# Nanobody variants against a staphylococcal VOC family protein

The target is a VOC family protein from Staphylococcus: MKFSPYLQLNGDTKEAIEFYENVFGARKLGVMTFGDIPTSPDFPLPPNVDHLVAHASIEIDGSTIMLADTFPGQPSEEGNLVIICITLDDKEQAHEIFEALAEDGQVEMPIAETSFSPAFGVVKDKFGVRFQIYTELNE

The starting binder is a nanobody (VHH): QWQLVESGGGLVQAGGSLRLSCTASGFSLSSSLTGWYRQTAGNEREWVAFISVVGSPEYADSVKGRFTISRDNAKNTVYLQMNSLKPEDTAVYYCAAFNFDYKRASWGQGTPVTVSS

Computed backbone of the complex, before any changes:
Amino acid sequence: MKFSPYLQLNGDTKEAIEFYENVFGARKLGVMTFGDIPTSPDFPLPPNVDHLVAHASIEIDGSTIMLADTFPGQPSEEGNLVIICITLDDKEQAHEIFEALAEDGQVEMPIAETSFSPAFGVVKDKFGVRFQIYTELNE
Amino acid sequence: QWQLVESGGGLVQAGGSLRLSCTASGFSLSSSLTGWYRQTAGNEREWVAFISVVGSPEYADSVKGRFTISRDNAKNTVYLQMNSLKPEDTAVYYCAAFNFDYKRASWGQGTPVTVSS
């Protein structure tokens, strides 16, 4: 049994994948647009969706994130129930990742030392995805 | 071994409602692009509604506001709720899915829907 976040983005999944490759060093496992579906001539699709990502997966340090684009008529909405927690052991890397995620995004809690973490913060990136950065205590 | 089975078709008067069901076996609809198509005699199949892997629906202009597609992953079933039916909605309705894990399409046998004036 495995758990993976599935990001529902509003047409900018290709941009998001490139952004996460730069920020996290993410590796593409596969990207398929609606135009790439092998049965597209036999499987007529809505107009103007060929460039949208139908299904994609990236890997970050053994973890998987899945992504896809919503159809234009049914955009996803941002919620606050779920957040992606990034756990790492290097506070300098935590600051670098946080600053990169904050570019054109929204800082919800500035990254700082807390009683439980050398570097802890909460940020919503430019795609509306919320991340909590948690740096583990070294022993 | 892979099957899609439609049900819920029938005869209904104009203005009425029907709910179509499509149950998959052998593969998961949770990793599939799934949709409904319809076909009248002597014509090509036309798409009606799709639901993406993430549950995002899309509709043909002719059915927007009247039809709703939904998916129940626990039952491995996709539904088409058809409201405010018109005689021009008369067709054989087919369920189809493209599974992204296997990169393979599957079609149902079709369920006839007749809307009388």

The site on the target combines strand residues (Tyr6, Gln8, Met32, Ala54, His55), helical Phe34 and two loop stretches, Ile37 to Pro47 and Thr70 to Gln74. The binder meets it with its framework and its three complementarity-determining regions (CDRs). Numbering is sequential along each chain and follows no antibody scheme.

All structures and binding effects here are computed predictions, not experimental findings.

## L33I

Would L33I, in CDR1, disrupt binding to the target? No, predicted binding looks undisturbed.

Leucine and isoleucine both rest against target Phe34, so either hydrophobic shape seems to serve, although binder Glu58 loses contact with target Pro46. The starting design is retained.

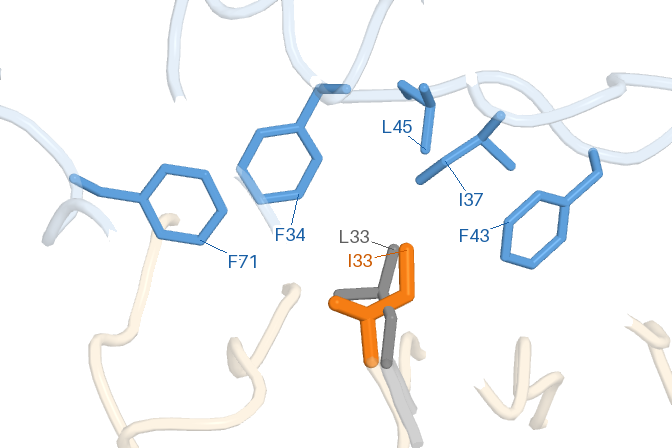
L33I beside target Phe34, Ile37 and Phe43, with the old side chain gray, the new one orange and target residues blue. Dashes in these pictures mark polar contacts in a single prediction; the text goes by what most predictions agree on, which may be fewer bonds.

## V54H

Does V54H, in CDR2, compromise binding relative to the best design so far? Yes, predicted binding suffers.

Binder Val54 lies against target Tyr6 and Gln8. The larger, more polar histidine may fit poorly there, but the variant has no reliable pose to confirm this. Valine stays.

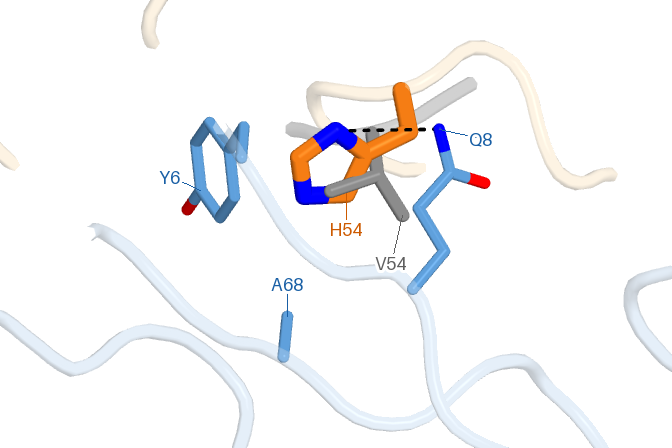
V54H with target Tyr6, Gln8 and Ala68.

## S52D

Does S52D, in CDR2, leave affinity intact? No, predicted affinity drops.

Binder Ser52 touches target Phe71. Aspartate cannot be placed with confidence, but shielding its charge from water beside a nonpolar ring would plausibly be costly. Serine is kept.

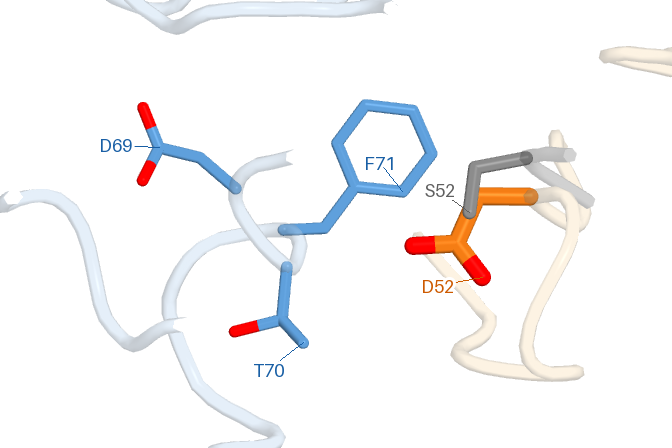
S52D with target Asp69, Thr70 and Phe71.

## V54Y

Would V54Y disrupt binding? Yes, modelled binding is weaker.

Tyrosine puts a large ring where the binder's compact valine meets target Tyr6 and Gln8. Crowding is a possible cause, though no dependable pose emerges. The substitution is dropped.

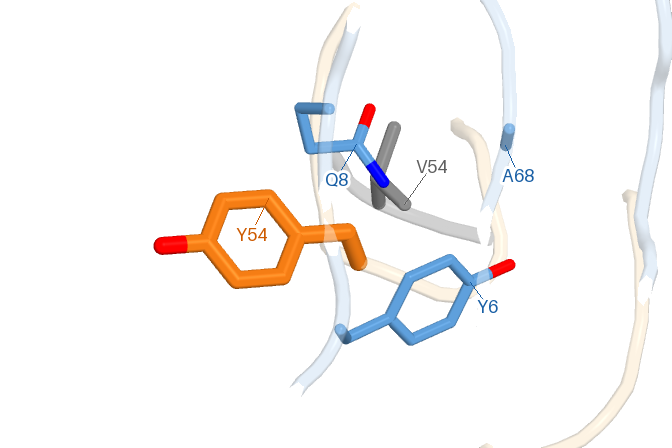
V54Y near target Tyr6, Gln8 and Ala68.

## S56D

Does S56D, in CDR2, compromise binding? Yes, it is predicted to do so.

Binder Ser56 contacts target Thr70 and hydrogen-bonds to the backbone of target Phe71. The variant's pose is uncertain, but a negative charge may be unwelcome so near target Asp69. Serine remains.

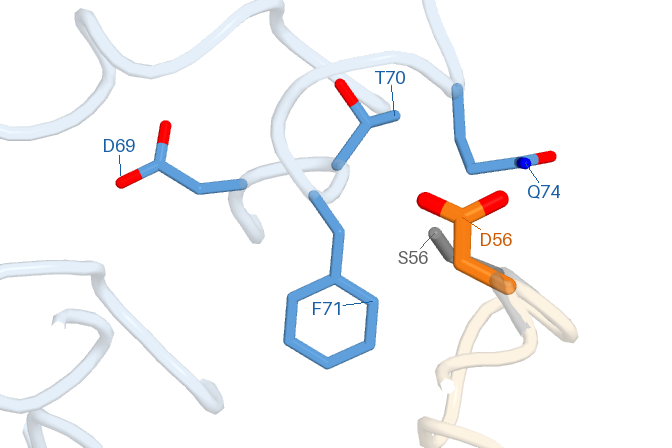
S56D with target Asp69, Thr70, Phe71 and Gln74.

## V54N

Does V54N preserve the binder's affinity? No, computed affinity falls.

Asparagine is polar and slightly longer than valine, and it too yields no trustworthy pose. The space by target Tyr6 and Gln8 may not accommodate side chains that reach farther. The starting design stands.

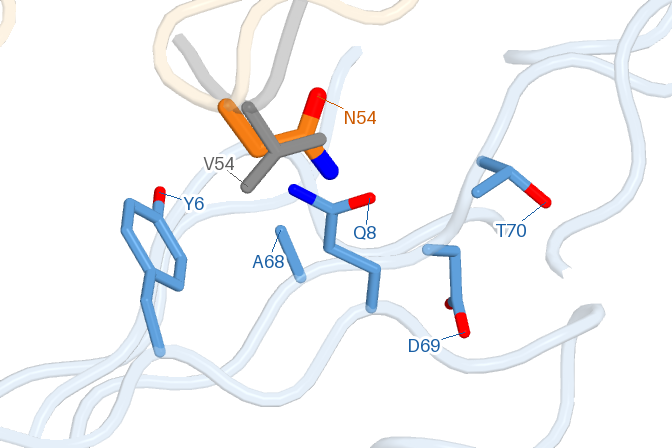
V54N with target Tyr6, Gln8, Ala68, Asp69 and Thr70.

## F98W

Would F98W, in CDR3, disrupt binding? No, predicted binding is about the same.

Binder Phe98 contacts target Met32, Ile37, Pro38 and Phe43, whereas tryptophan keeps only Ile37 and Pro38. Its broader ring may make up for the lost partners, but with no clear gain, phenylalanine stays.

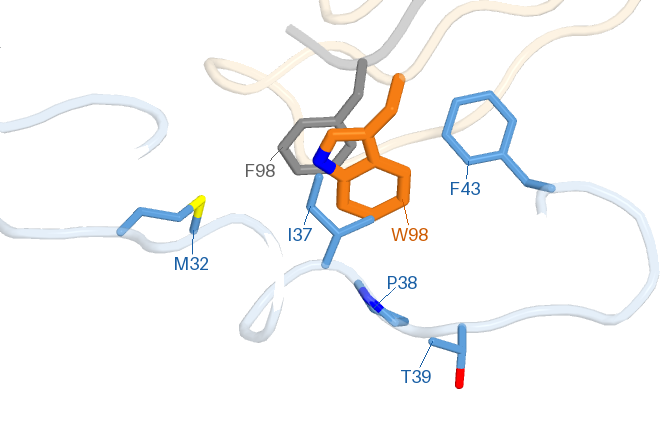
F98W among target Met32, Ile37, Pro38 and Phe43.

## K103D

Does K103D, in CDR3, compromise binding relative to the best design so far? No, the two are predicted to be roughly level.

Binder Lys103 leans on target Met32, which the shorter aspartate hardly reaches, and binder Phe50 also loses target Phe43. Tolerance of a reversed charge suggests that the positive charge contributes little. The substitution is not adopted.

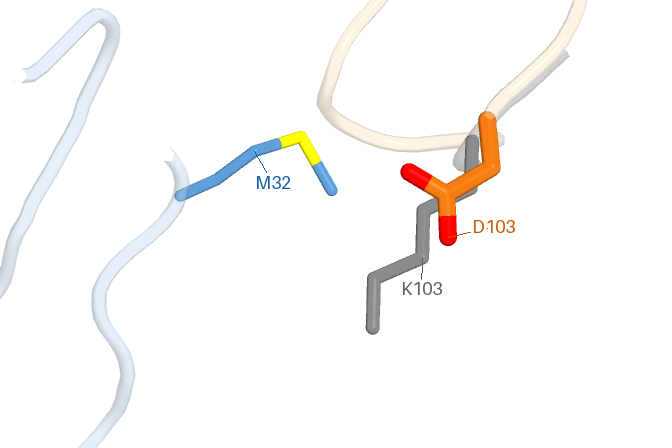
K103D beside target Met32.

## A97E

Does A97E, in CDR3, leave affinity intact? No, affinity is expected to drop.

Binder Ala97 only grazes target Phe43, and the variant lacks a reliable pose, so contacts do not explain the loss. A long, charged side chain might disturb the base of CDR3. Alanine is kept.

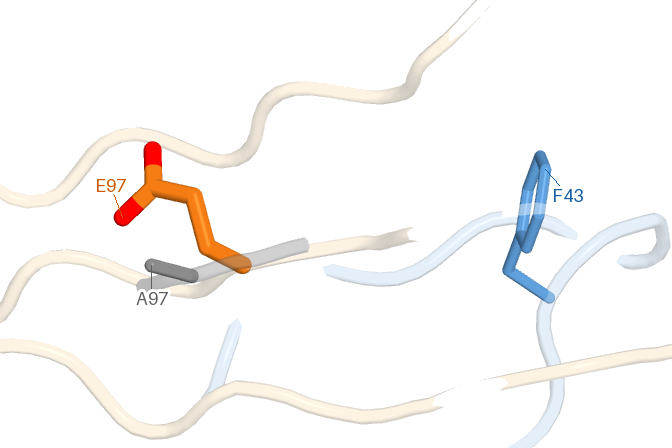
A97E beside target Phe43.

## L33E

Would L33E disrupt binding to the target? Yes, predicted binding weakens.

Binder Leu33 offers target Phe34 a nonpolar surface, as isoleucine does. Charged glutamate is probably a poor partner for that ring, although its placement is unresolved. Leucine stays.

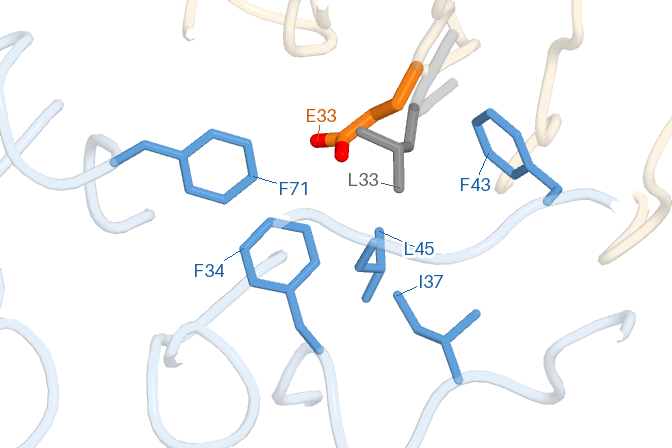
L33E with target Phe34, Ile37, Phe43, Leu45 and Phe71.

## F100T

Does F100T, in CDR3, compromise binding? Yes, modelled binding is worse.

Binder Phe100 nestles among target Met32, Ile37, Ala54 and His55. The variant gives no convincing pose, but small, polar threonine presumably cannot reproduce the ring's fit against this largely hydrophobic patch. Phenylalanine is retained.

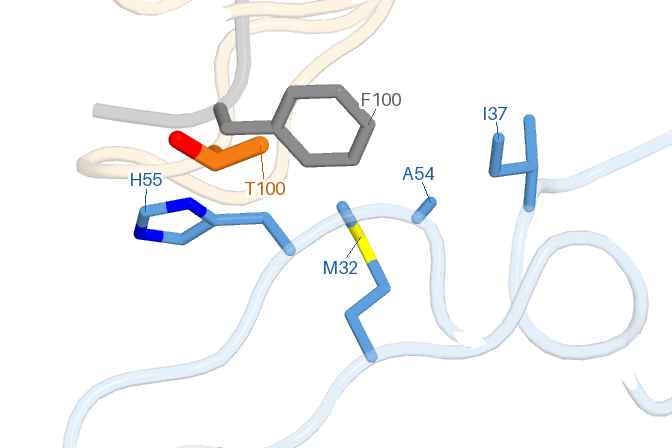
F100T with target Met32, Ile37, Ala54 and His55.

## S56W

Does S56W leave affinity intact? Yes, predicted affinity holds.

Tryptophan keeps the contact with target Thr70 and adds target Gln8 and Ser76. Serine's hydrogen bond to the target Phe71 backbone goes, but binder Glu58 forms one instead. Binder Phe50 gains target Phe34, while binder Pro57 and Glu58 lose target Gln74 and Pro46, respectively. These shifts appear to cancel, and serine stays.

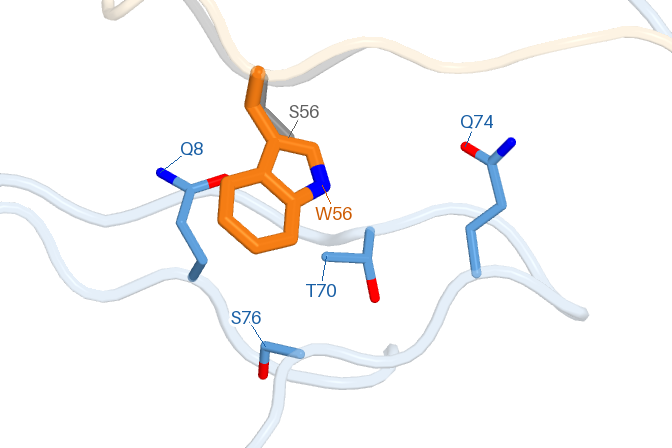
S56W with target Gln8, Thr70, Gln74 and Ser76, the old binder laid onto the new pose.

## K103W

Would K103W disrupt binding? No, computed binding is essentially unchanged.

Tryptophan keeps lysine's contact with target Met32 and extends to target Asp36, Ile37 and Pro38. Binder Phe100 meanwhile loses target His55, which may offset the gain. Touching more of the target need not improve a design, and lysine remains.

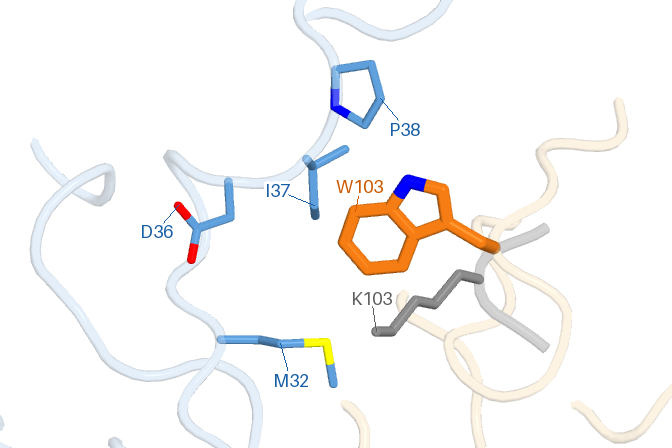
K103W with target Met32, Asp36, Ile37 and Pro38.

## S56T

Does S56T compromise binding relative to the best design so far? No, it is predicted to be about as good.

Threonine trades serine's contacts with target Thr70 and Phe71 for a hydrogen bond to target Gln8. Binder Glu58 again bonds to the target Phe71 backbone, and binder Arg45 reaches target Asp42. Binder Phe50, Pro57 and Glu58 lose target Leu45, Gln74 and Pro46, respectively. The position seems to accept uncharged residues of very different sizes, but serine is kept.

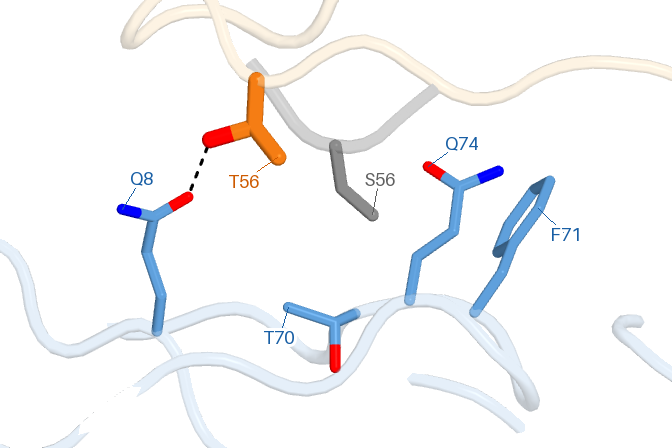
S56T with target Gln8, Thr70, Phe71 and Gln74.

## V54G

Does V54G leave affinity where it is? No, predicted affinity actually increases.

Glycine gives up most of valine's contact with target Tyr6 and Gln8, while framework Arg45 of the binder gains target Asp42. That contact also appears with S56T, so it is unlikely to be the whole explanation. Since histidine, tyrosine and asparagine all fare worse, removing the side chain may relieve crowding or let CDR2 settle. This variant becomes the best design so far.

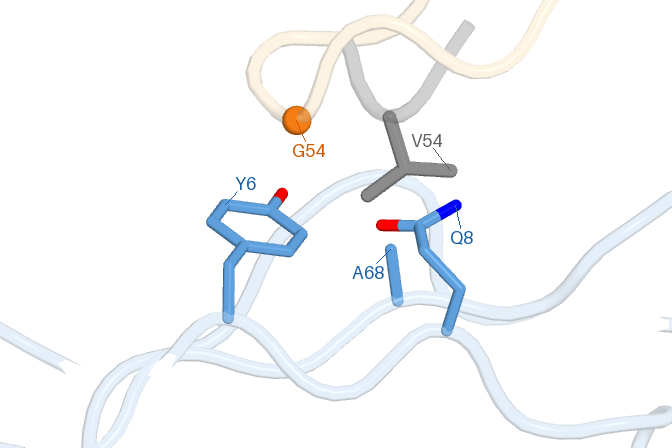
V54G beside target Tyr6, Gln8 and Ala68.

## V53P

Would V53P, added to V54G in CDR2, disrupt binding? Yes, predicted binding declines.

In the best design so far, binder Val53 sits against target Tyr6 and His55. Proline merely brushes these and target Ala54. Lost packing is a likely cause, perhaps along with proline's restriction of the backbone. Valine stays.

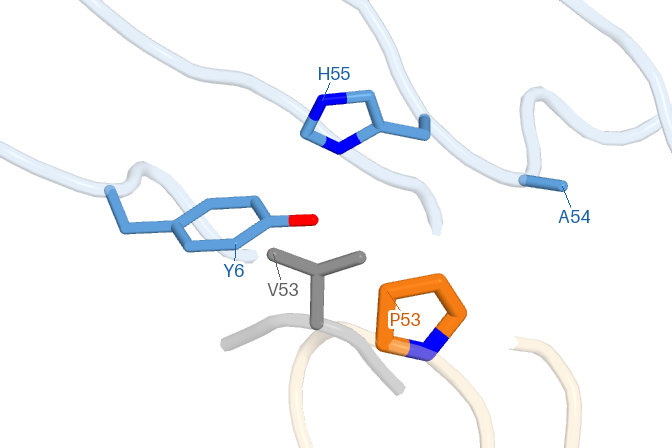
V53P with target Tyr6, Ala54 and His55.

## F100Y

Does F100Y compromise binding relative to the best design so far? Yes, predicted binding is far worse.

Tyrosine adds only a hydroxyl to the ring that meets target Met32, Ile37, Ala54 and His55. That group may find neither room nor a hydrogen-bond partner, though the pose is too uncertain to tell. Together with F100T, this suggests a need for a closely fitting nonpolar side chain. Phenylalanine is kept.

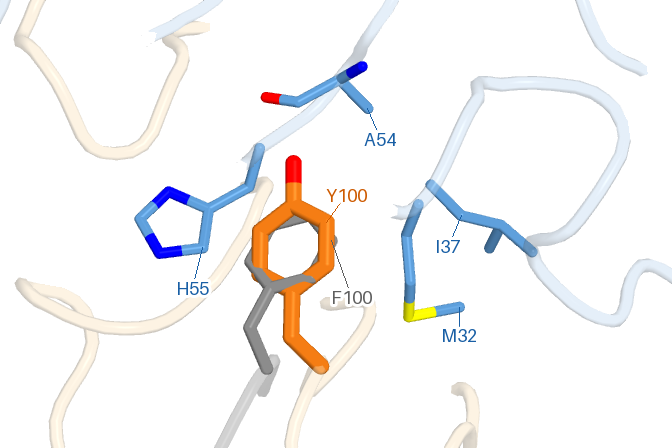
F100Y with target Met32, Ile37, Ala54 and His55, the variant laid onto the earlier design's pose.

## P57T

Does P57T, in CDR2, leave affinity where it is? No, predicted affinity rises by a large margin.

Binder Pro57 has only a glancing contact with target Gln74 in the best design so far. Threonine hydrogen-bonds to that residue through both backbone and side chain, and binder Ser56 gains a bond to the target Gln74 backbone. Unlike proline, threonine has a backbone NH, a hydroxyl and some freedom to turn, which plausibly lets CDR2 pair with this target loop. The substitution is carried forward.

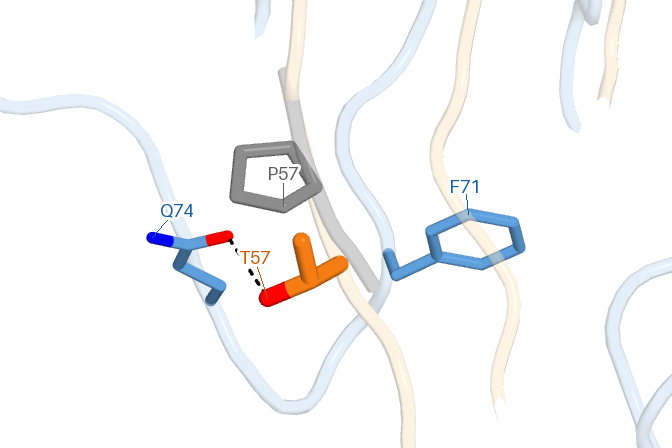
P57T with target Phe71 and Gln74.

## V54G+P57T

The best design overall carries V54G+P57T: QWQLVESGGGLVQAGGSLRLSCTASGFSLSSSLTGWYRQTAGNEREWVAFISVGGSTEYADSVKGRFTISRDNAKNTVYLQMNSLKPEDTAVYYCAAFNFDYKRASWGQGTPVTVSS

It ranks far above the starting design in predicted binding, and its interface is modelled with moderate confidence.

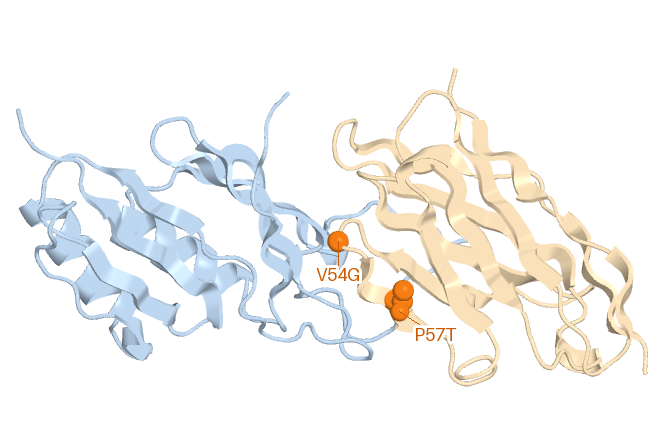
The whole final complex, with the target pale blue, the binder pale orange and the V54G+P57T substitutions as orange spheres.

## What this target wants from a binder

The predictions favor a broad hydrophobic interface with hydrogen bonds along one side. In CDR3, Phe100 fits against target Met32, Ile37, Ala54 and His55, while phenylalanine or tryptophan at position 98 covers target Ile37 and Pro38. Leucine or isoleucine at binder position 33 suits target Phe34. Binder Tyr37, Arg45, Trp47, Phe50 and Trp107 line the target loop from Asp42 to Pro47, although no variant tests them.

In CDR2, the predictions favor valine at 53 against target Tyr6, glycine at 54, and threonine at 57 for hydrogen bonds with target Gln74. Binder position 56 accepts serine, threonine or tryptophan, and position 103 tolerates changes in both size and charge.

The predictions argue against acidic residues at binder positions 33, 52, 56 and 97, proline at 53 or 57, side chains longer than valine at 54, and smaller or more polar replacements for Phe100, even one as similar as tyrosine.